The starting design is an antibody Fv that sits against a helical stretch and the neighbouring strands of a putative excisionase from Gammaproteobacteria. All structures and binding effects here come from computation, and none has been measured.

Target sequence: MTTAEKLDFRITPAEWFRGNLLAPIFGISSEAARKYRERGVWLDGKHYRKDPMGKYVFNRQAISNWMQERAT

Starting design: VH: EVQLLESGGGLVQPGGSLRLSCAASGFTLSSDDMSWVRQAPGKGLEWVSSISEDGDYIYYADSVKGRFTISRDNSKNTLYLQMNSLRAEDTAVYYCARIDYDDDDDPNGMDVWGQGTTVTVSS VL: QAVLTQPASLSASPGASASLTCTLRSGINVGNRSIYWYQQKPGSPPQYLLRYQSDSNKQQGSGVPSRFSGSKDASANAGILLISGLQSEDEADYYCMIIHVNSTVFGGGTKLTVL

Computed backbone of the complex, before any changes:
Amino acid sequence: MTTAEKLDFRITPAEWFRGNLLAPIFGISSEAARKYRERGVWLDGKHYRKDPMGKYVFNRQAISNWMQERAT
Amino acid sequence: EVQLLESGGGLVQPGGSLRLSCAASGFTLSSDDMSWVRQAPGKGLEWVSSISEDGDYIYYADSVKGRFTISRDNSKNTLYLQMNSLRAEDTAVYYCARIDYDDDDDPNGMDVWGQGTTVTVSS
Amino acid sequence: QAVLTQPASLSASPGASASLTCTLRSGINVGNRSIYWYQQKPGSPPQYLLRYQSDSNKQQGSGVPSRFSGSKDASANAGILLISGLQSEDEADYYCMIIHVNSTVFGGGTKLTVL
């Protein structure tokens, strides 16, 4: 994979992204994300969903909104 | 063969203490979430406590909070439940159970249960 | 109000189907919760049957026959365990369970009688 194939996500943010980006973007570990899904803190279809290959993807805006809800 | 074996049950007076153990074999305890579930005679299942694989997330039922402490010793592949200030309503068979996750990080439920150990709290 | 409500008993004939319900209390939407199902026979620990979140997010327990399946009735705010082709060995207690916020909750259980 070339450098051109690994575009900086800060320039073109993905709407739905793989869980490995939760820690670098939001500081959320994979275990925390599992708990948030399993315990209904995050909602299927809103904060996360499964892609056509059955893998979890996460909604950047939904998680950002969730993280910011009580910051103001 | 994946197995869980509870021990440490017995007869105790109200206000007493017991420590339950749950020995895991056929899998590494540190890879799974673990729970204690109890069942009073003739009654349904009641969740007691859960602990995450790394120990960072610990949960208790309101009925036992402040009296019971869940812990794990991964070097001994063993889960514990310290029960203090026991009451008659704590009388039950106590099961340990694991929650496994598949390769897609989906929970499998409490897919392995022990045989249970009996705790009787009686004057 | 109980978090999960199950009918205390249900009877069905061999070869028929049984539909066991697990109703979540108001304020907990069944649509976004995994519903877990367990079977327990007298003198034995419970056995995991299956988890149902959606048709694309579900799991059958190891060795559990495909005649056991999960679904949801959104209008009733309920999870459903369907047992088709009932056999005498299906006579047991059935518990639903959810994981919610800081707790795990079992339903009161349904005793299924196969007559």

Binder residues carry H: or L: for the heavy or light chain and are numbered sequentially along each chain. Target residues have no prefix.

The heavy chain meets a largely basic surface with acidic side chains. H:D33 pairs with K35, H:E53 with R34, H:D104 with K55, H:D105 with R34 and R37, and H:D106 with K50. H:Y57 lies across E31, A32 and K35, while CDR-L3 rests against E38 and R39. Several binder carboxylates also sit near the acidic E31. Each variant is built on the parent, meaning the best design so far.

In the prediction, H:S52R + H:D106K + L:N102D appears to compromise binding severely. No reliable pose emerges. In the parent, H:S52 hydrogen-bonds to E31 and H:D106 pairs with K50, so arginine may crowd the first site and lysine may be repelled at the second.

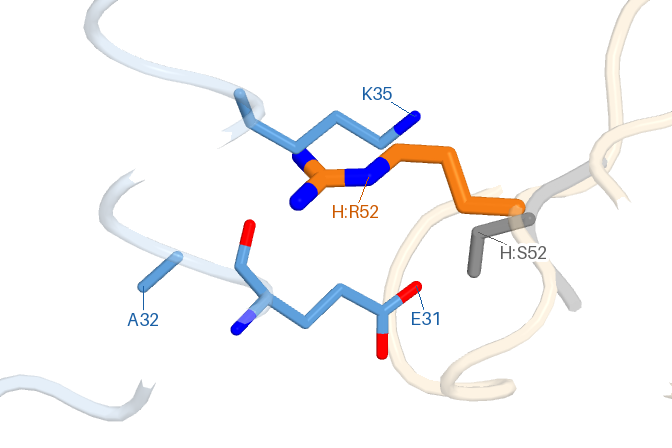
H:S52R overlaid on the parent's pose near E31, A32 and K35, with the old side chain gray, the new one orange and target residues blue. Dashes in these pictures mark polar contacts in a single prediction; the text counts only contacts that most of the models share.

H:Y57E + H:D105W leaves the Fv a far weaker predicted binder. Its placement is uncertain, but the old contacts suggest two costs. Glutamate puts negative charge where a ring lay against E31, and tryptophan cannot replace the salt bridges to R34 and R37.

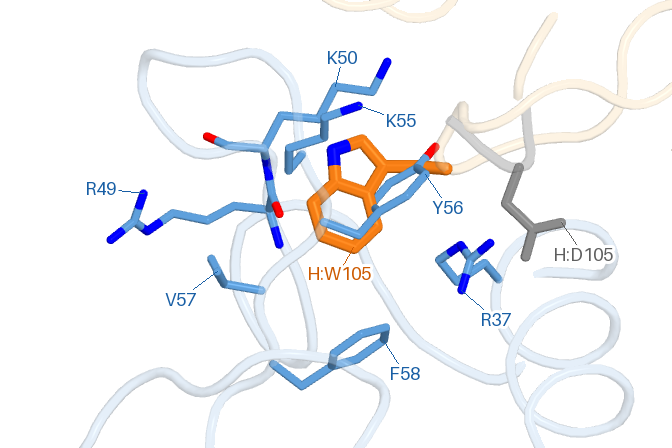
H:D105W overlaid on the parent's pose, with R37, K50, K55 and Y56 among the target residues shown.

Engineered into the parent, H:D54E + H:Y57F + L:I99H is predicted to loosen binding greatly. The original residues touch the target helix between E31 and R39. Both heavy-chain edits are conservative, and without a dependable pose the contacts cannot explain so large a loss.

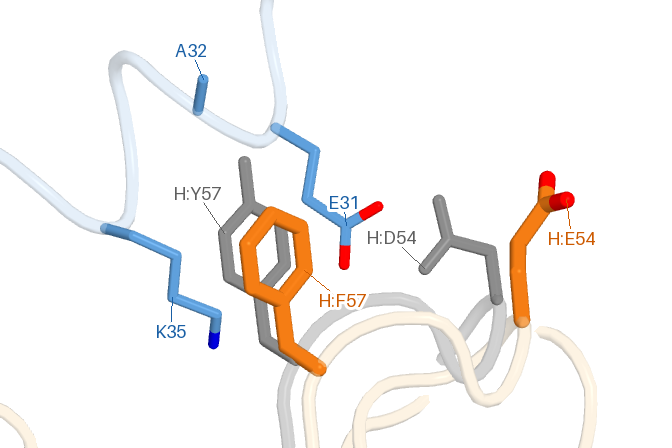
H:Y57F and H:D54E overlaid on the parent's pose beside E31, A32 and K35.

The H:G55E + L:N102D variant is expected to bind about as well as the parent. Position H:55 has no stable target contact before or after, and L:102 only grazes R39. Elsewhere, L:Q53 gains hydrogen bonds to D44 and Y48 while H:D105 loses its salt bridge to R37, possibly an even trade. The starting design remains the parent.

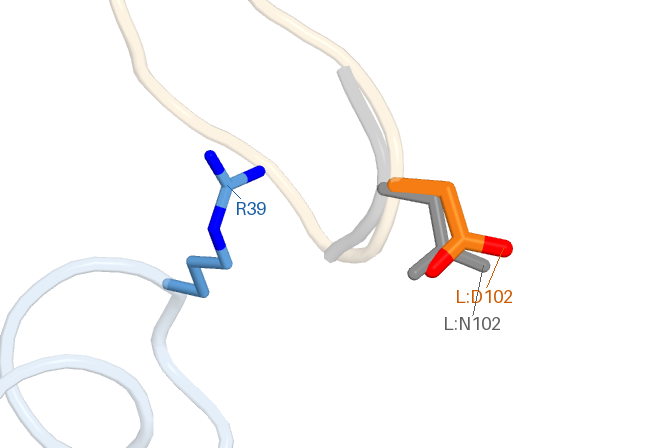
L:N102D beside target R39.

For H:D54E + H:N108D + L:I99H, the predicted outcome is a gain of affinity. Histidine keeps the isoleucine's packing against E38 and R39 and adds a hydrogen bond to R39. H:E54 gains a backbone hydrogen bond with E31, and L:S103 gains one with R39. These polar contacts may help, though H:D54E and L:I99H also appeared in a much poorer variant alongside H:Y57F. H:D108 has no lasting contact but could contribute indirectly. All three edits carry forward.

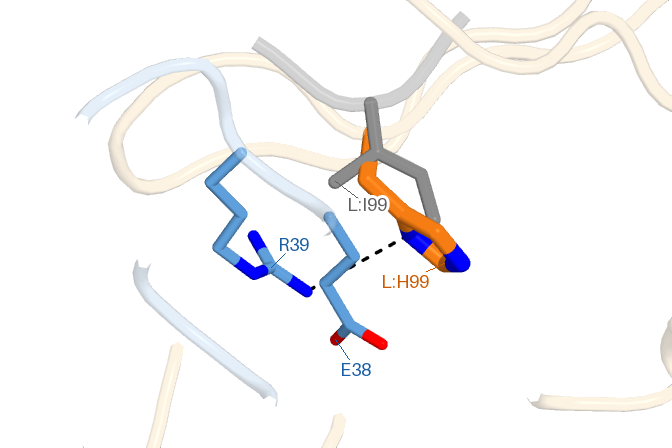
L:I99H beside target E38 and R39.

As modelled, H:E53R + H:E54K + L:Q53K appears to compromise binding. H:R53 forms a salt bridge with E31 and L:K53 forms one with D44. However, H:R53 now faces R34 with a like charge, H:K54 leaves the target, and H:S52 loses its hold on E31. Matching the charge of E31 seems not to repay the disruption around it.

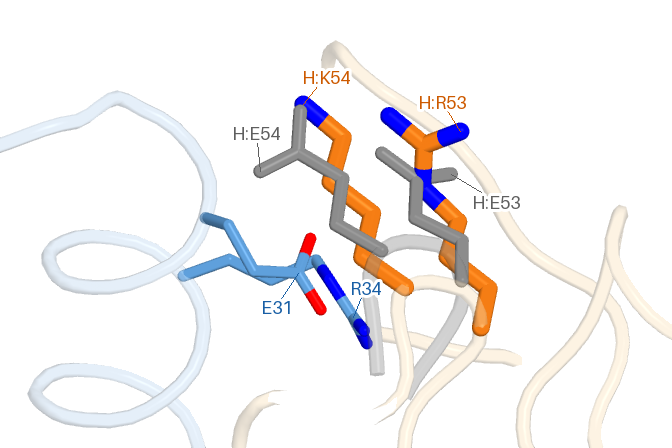
H:E53R and H:E54K with target E31 and R34.

H:E54D + H:Y57L + L:H100Q makes the Fv a weaker binder in the prediction. Leucine touches only K35, where tyrosine also covered E31 and A32, and H:D54 loses its packing and backbone hydrogen bond with E31. The pose shifts. Reduced coverage of the helix plausibly outweighs the new backbone hydrogen bond between L:Q100 and R39.

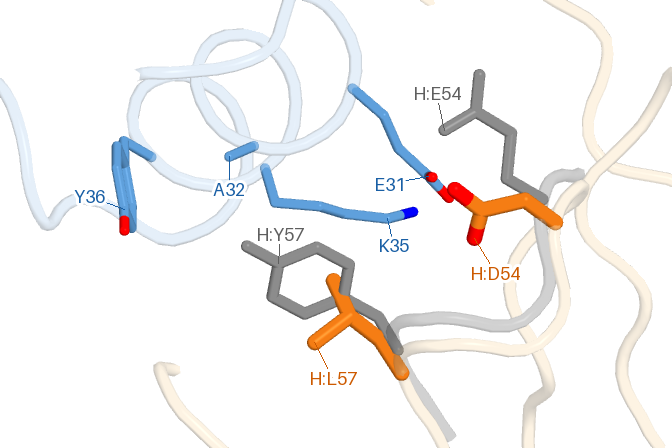
H:Y57L and H:E54D with target E31, A32, K35 and Y36.

Introduced into the parent, H:E54D + H:Y57F + L:V101K preserves computed binding. Phenylalanine covers the same residues as tyrosine, H:D54 keeps the contacts with E31, and L:K101 holds R39 through backbone hydrogen bonding. Here the ring at H:57 seems to matter more than its hydroxyl, so the earlier loss involving H:Y57F probably depends on context. The edits are not kept.

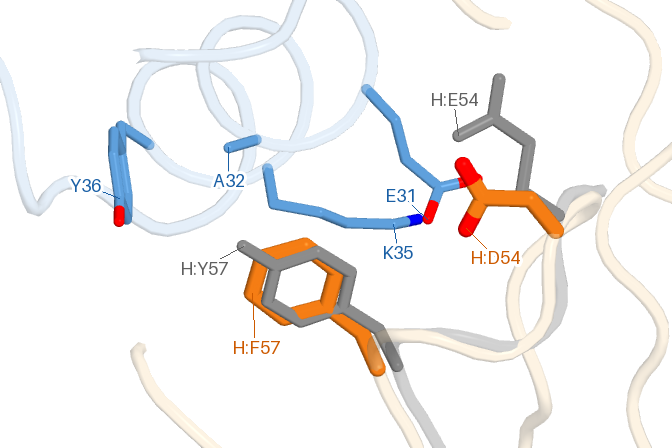
H:Y57F and H:E54D with target E31, A32, K35 and Y36.

The H:D56G + L:R33Y + L:V101P variant is expected to bind far less avidly than the parent. It has no trustworthy pose. L:V101 makes a backbone hydrogen bond with R39, which proline, being rigid and lacking an amide hydrogen, could disturb. Glycine may also loosen CDR-H2 near E31, and tyrosine replaces an arginine that skirts E38, R39 and G40, so the cause remains open.

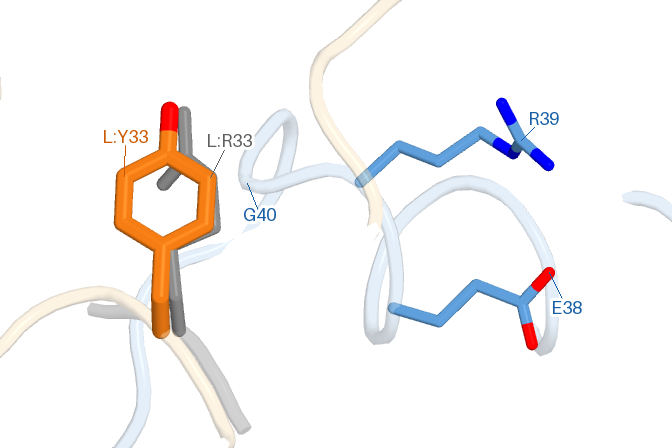
L:R33Y overlaid on the parent's pose near E38, R39 and G40.

For H:G55L + H:D105E + L:R33A, the prediction is a large loss of affinity. The complex cannot be placed with confidence. H:G55 and L:R33 only brush the target in the parent, whereas H:D105 bridges R34 and R37. A longer acid may fit that site poorly, although the bulk of leucine or the removal of arginine could also be responsible.

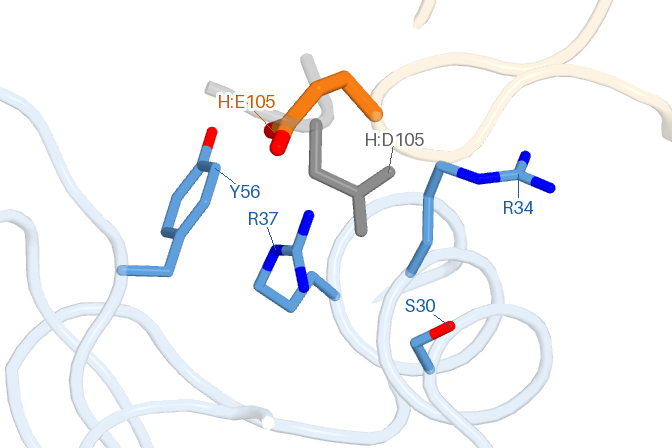
H:D105E with target S30, R34, R37 and Y56.

In the calculation, H:D33E + H:G55E appears to boost binding. H:E33 keeps the salt bridge to K35 and is no longer close to E31, which may ease repulsion, though it remains near E38. Elsewhere, H:Y101 gains a hydrogen bond to R34 and L:R33 gains one to the backbone of R39. H:E55 hardly meets the target and appeared earlier in a neutral variant, but neither edit is tested alone. Both join the parent.

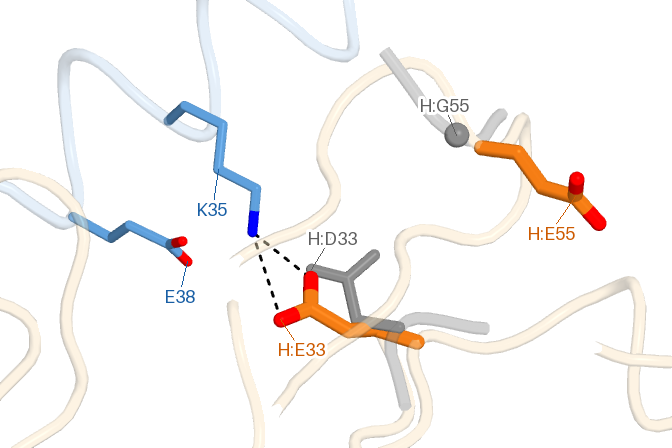
H:D33E and H:G55E with target K35 and E38.

H:E53D + H:D56N + H:Y57N leaves a much weaker predicted binder. H:D53 retains the salt bridge to R34 but stops packing against E31, and H:N56 makes no stable contact. H:N57 exchanges the ring's broad packing for a hydrogen bond to E31, while H:Y59 comes away from R39. As with leucine, losing the aromatic face at H:57 is a likely cost.

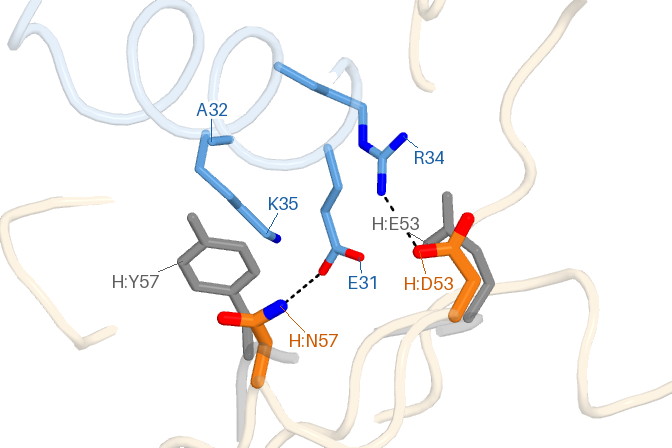
H:E53D and H:Y57N with target E31, A32, R34 and K35.

Built into the parent, H:E54D + H:E55G + L:H99I sharply loosens modelled binding. These reversions alter residues that contact E31, E38 and R39, and no reliable pose remains to explain the drop. All three restored residues were compatible with the starting pose, which suggests that their effects depend on the other accumulated edits.

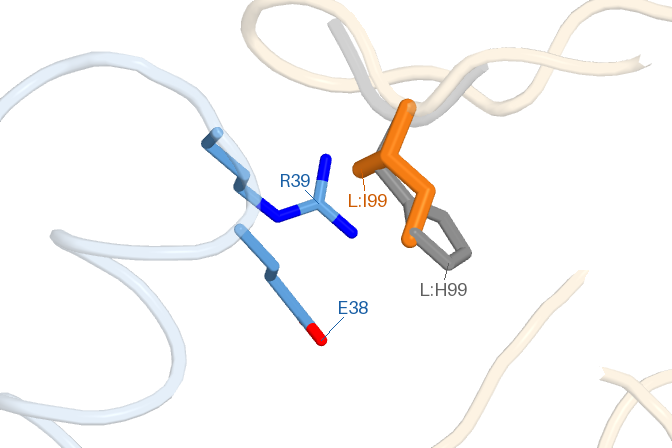
L:H99I beside target E38 and R39.

The H:D56N + H:Y101L + L:S56G variant is predicted to bind more avidly than the parent. H:N56 replaces a like-charge encounter with E31 by a hydrogen bond, a plausible benefit that did not appear when H:E53 and H:Y57 changed with it. H:L101 gives up a hydrogen bond to R34 but still packs there, and L:56 stays at the margin of K50. R34 trades its salt bridge with H:D105 for one with H:E33, while H:D104 loses its bridge to K55 and settles against Y56. The three edits carry forward as a group.

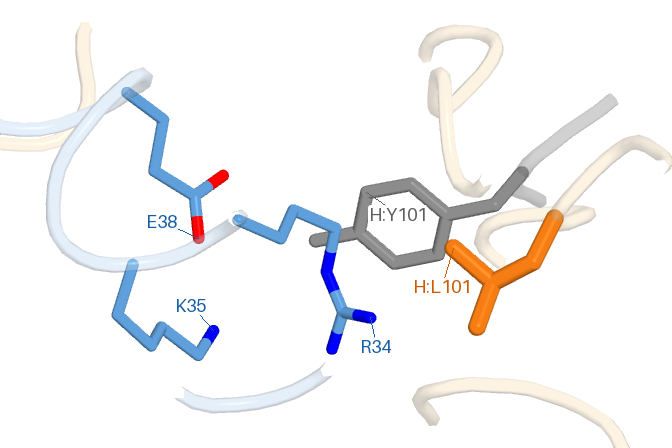
H:Y101L with target R34, K35 and E38.

For H:L101E + L:H100Y + L:S103L, the computed result is a large loss of affinity. H:E101 adds a salt bridge to R34, but H:E33 loses its own and H:D104 lets go of Y56. The edited light-chain positions keep their previous contacts. The new acid may compete with H:E33 for R34, although that does not clearly account for the size of the loss.

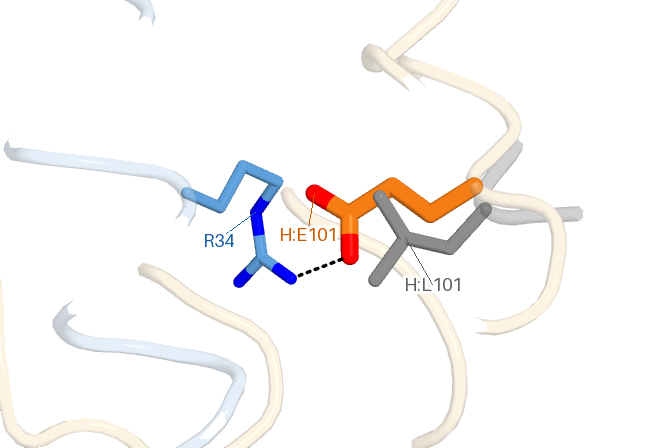
H:L101E beside target R34.

As predicted by the model, H:L101W + H:D104E + L:R33Y appears to compromise binding. Tryptophan still lies against R34, but H:E104 only skims K55 and Y56, losing the aspartate's hydrogen bond to the Y56 backbone. L:Y33 packs against R39 and G40 without arginine's bond to the R39 backbone. Losing these bonds to the target's main chain is a reasonable explanation, and the parent stands.

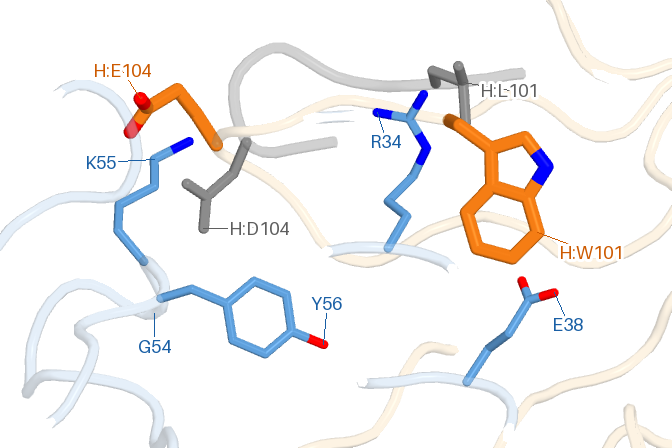
H:D104E and H:L101W with target R34, E38, G54, K55 and Y56.

The best design overall carries H:D33E + H:D54E + H:G55E + H:D56N + H:Y101L + H:N108D + L:S56G + L:I99H. It has a confidently modelled interface and is predicted to bind far better than the start.

Final design: VH: EVQLLESGGGLVQPGGSLRLSCAASGFTLSSDEMSWVRQAPGKGLEWVSSISEEENYIYYADSVKGRFTISRDNSKNTLYLQMNSLRAEDTAVYYCARIDLDDDDDPDGMDVWGQGTTVTVSS VL: QAVLTQPASLSASPGASASLTCTLRSGINVGNRSIYWYQQKPGSPPQYLLRYQSDGNKQQGSGVPSRFSGSKDASANAGILLISGLQSEDEADYYCMIHHVNSTVFGGGTKLTVL

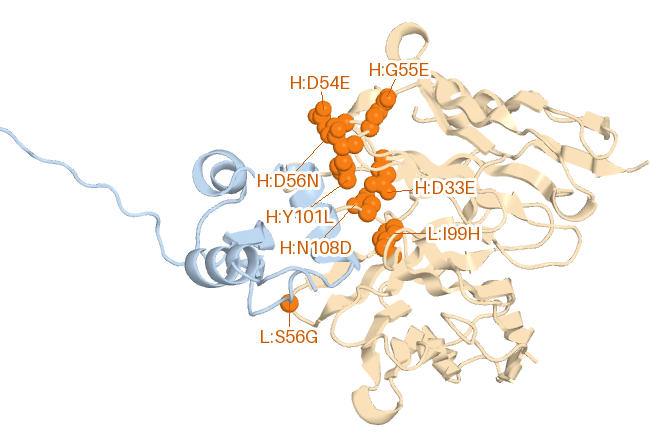
The final complex, with the target pale blue, the binder pale orange and side chains that differ from the start as orange spheres.

The predictions favor a binder that places acids precisely against this target's basic residues: H:E33 at R34 and K35, H:E53 at R34, and H:D106 at K50. Short aspartates seem to suit H:104 and H:105, which in the final design hydrogen-bond with Y56, S30 and R37. Around E31, the preference is for neutral hydrogen-bonding side chains at H:S52 and H:N56, supported by backbone hydrogen bonds involving H:E53 and H:E54. Packing along the helix calls for an aromatic ring at H:57 and an uncharged residue such as leucine at H:101. At R39, the favored arrangement combines packing by L:H99 and H:Y59 with hydrogen bonds from L:R33, L:V101 and L:S103.

The predictions argue against reversing the heavy chain's interface charges, removing the ring at H:57, enlarging H:D104 or H:D105, replacing L:R33, or putting proline at L:101. An added salt bridge is no assurance of better predicted binding when neighbouring contacts are lost. Because every variant combines edits, these preferences are best supported as a set.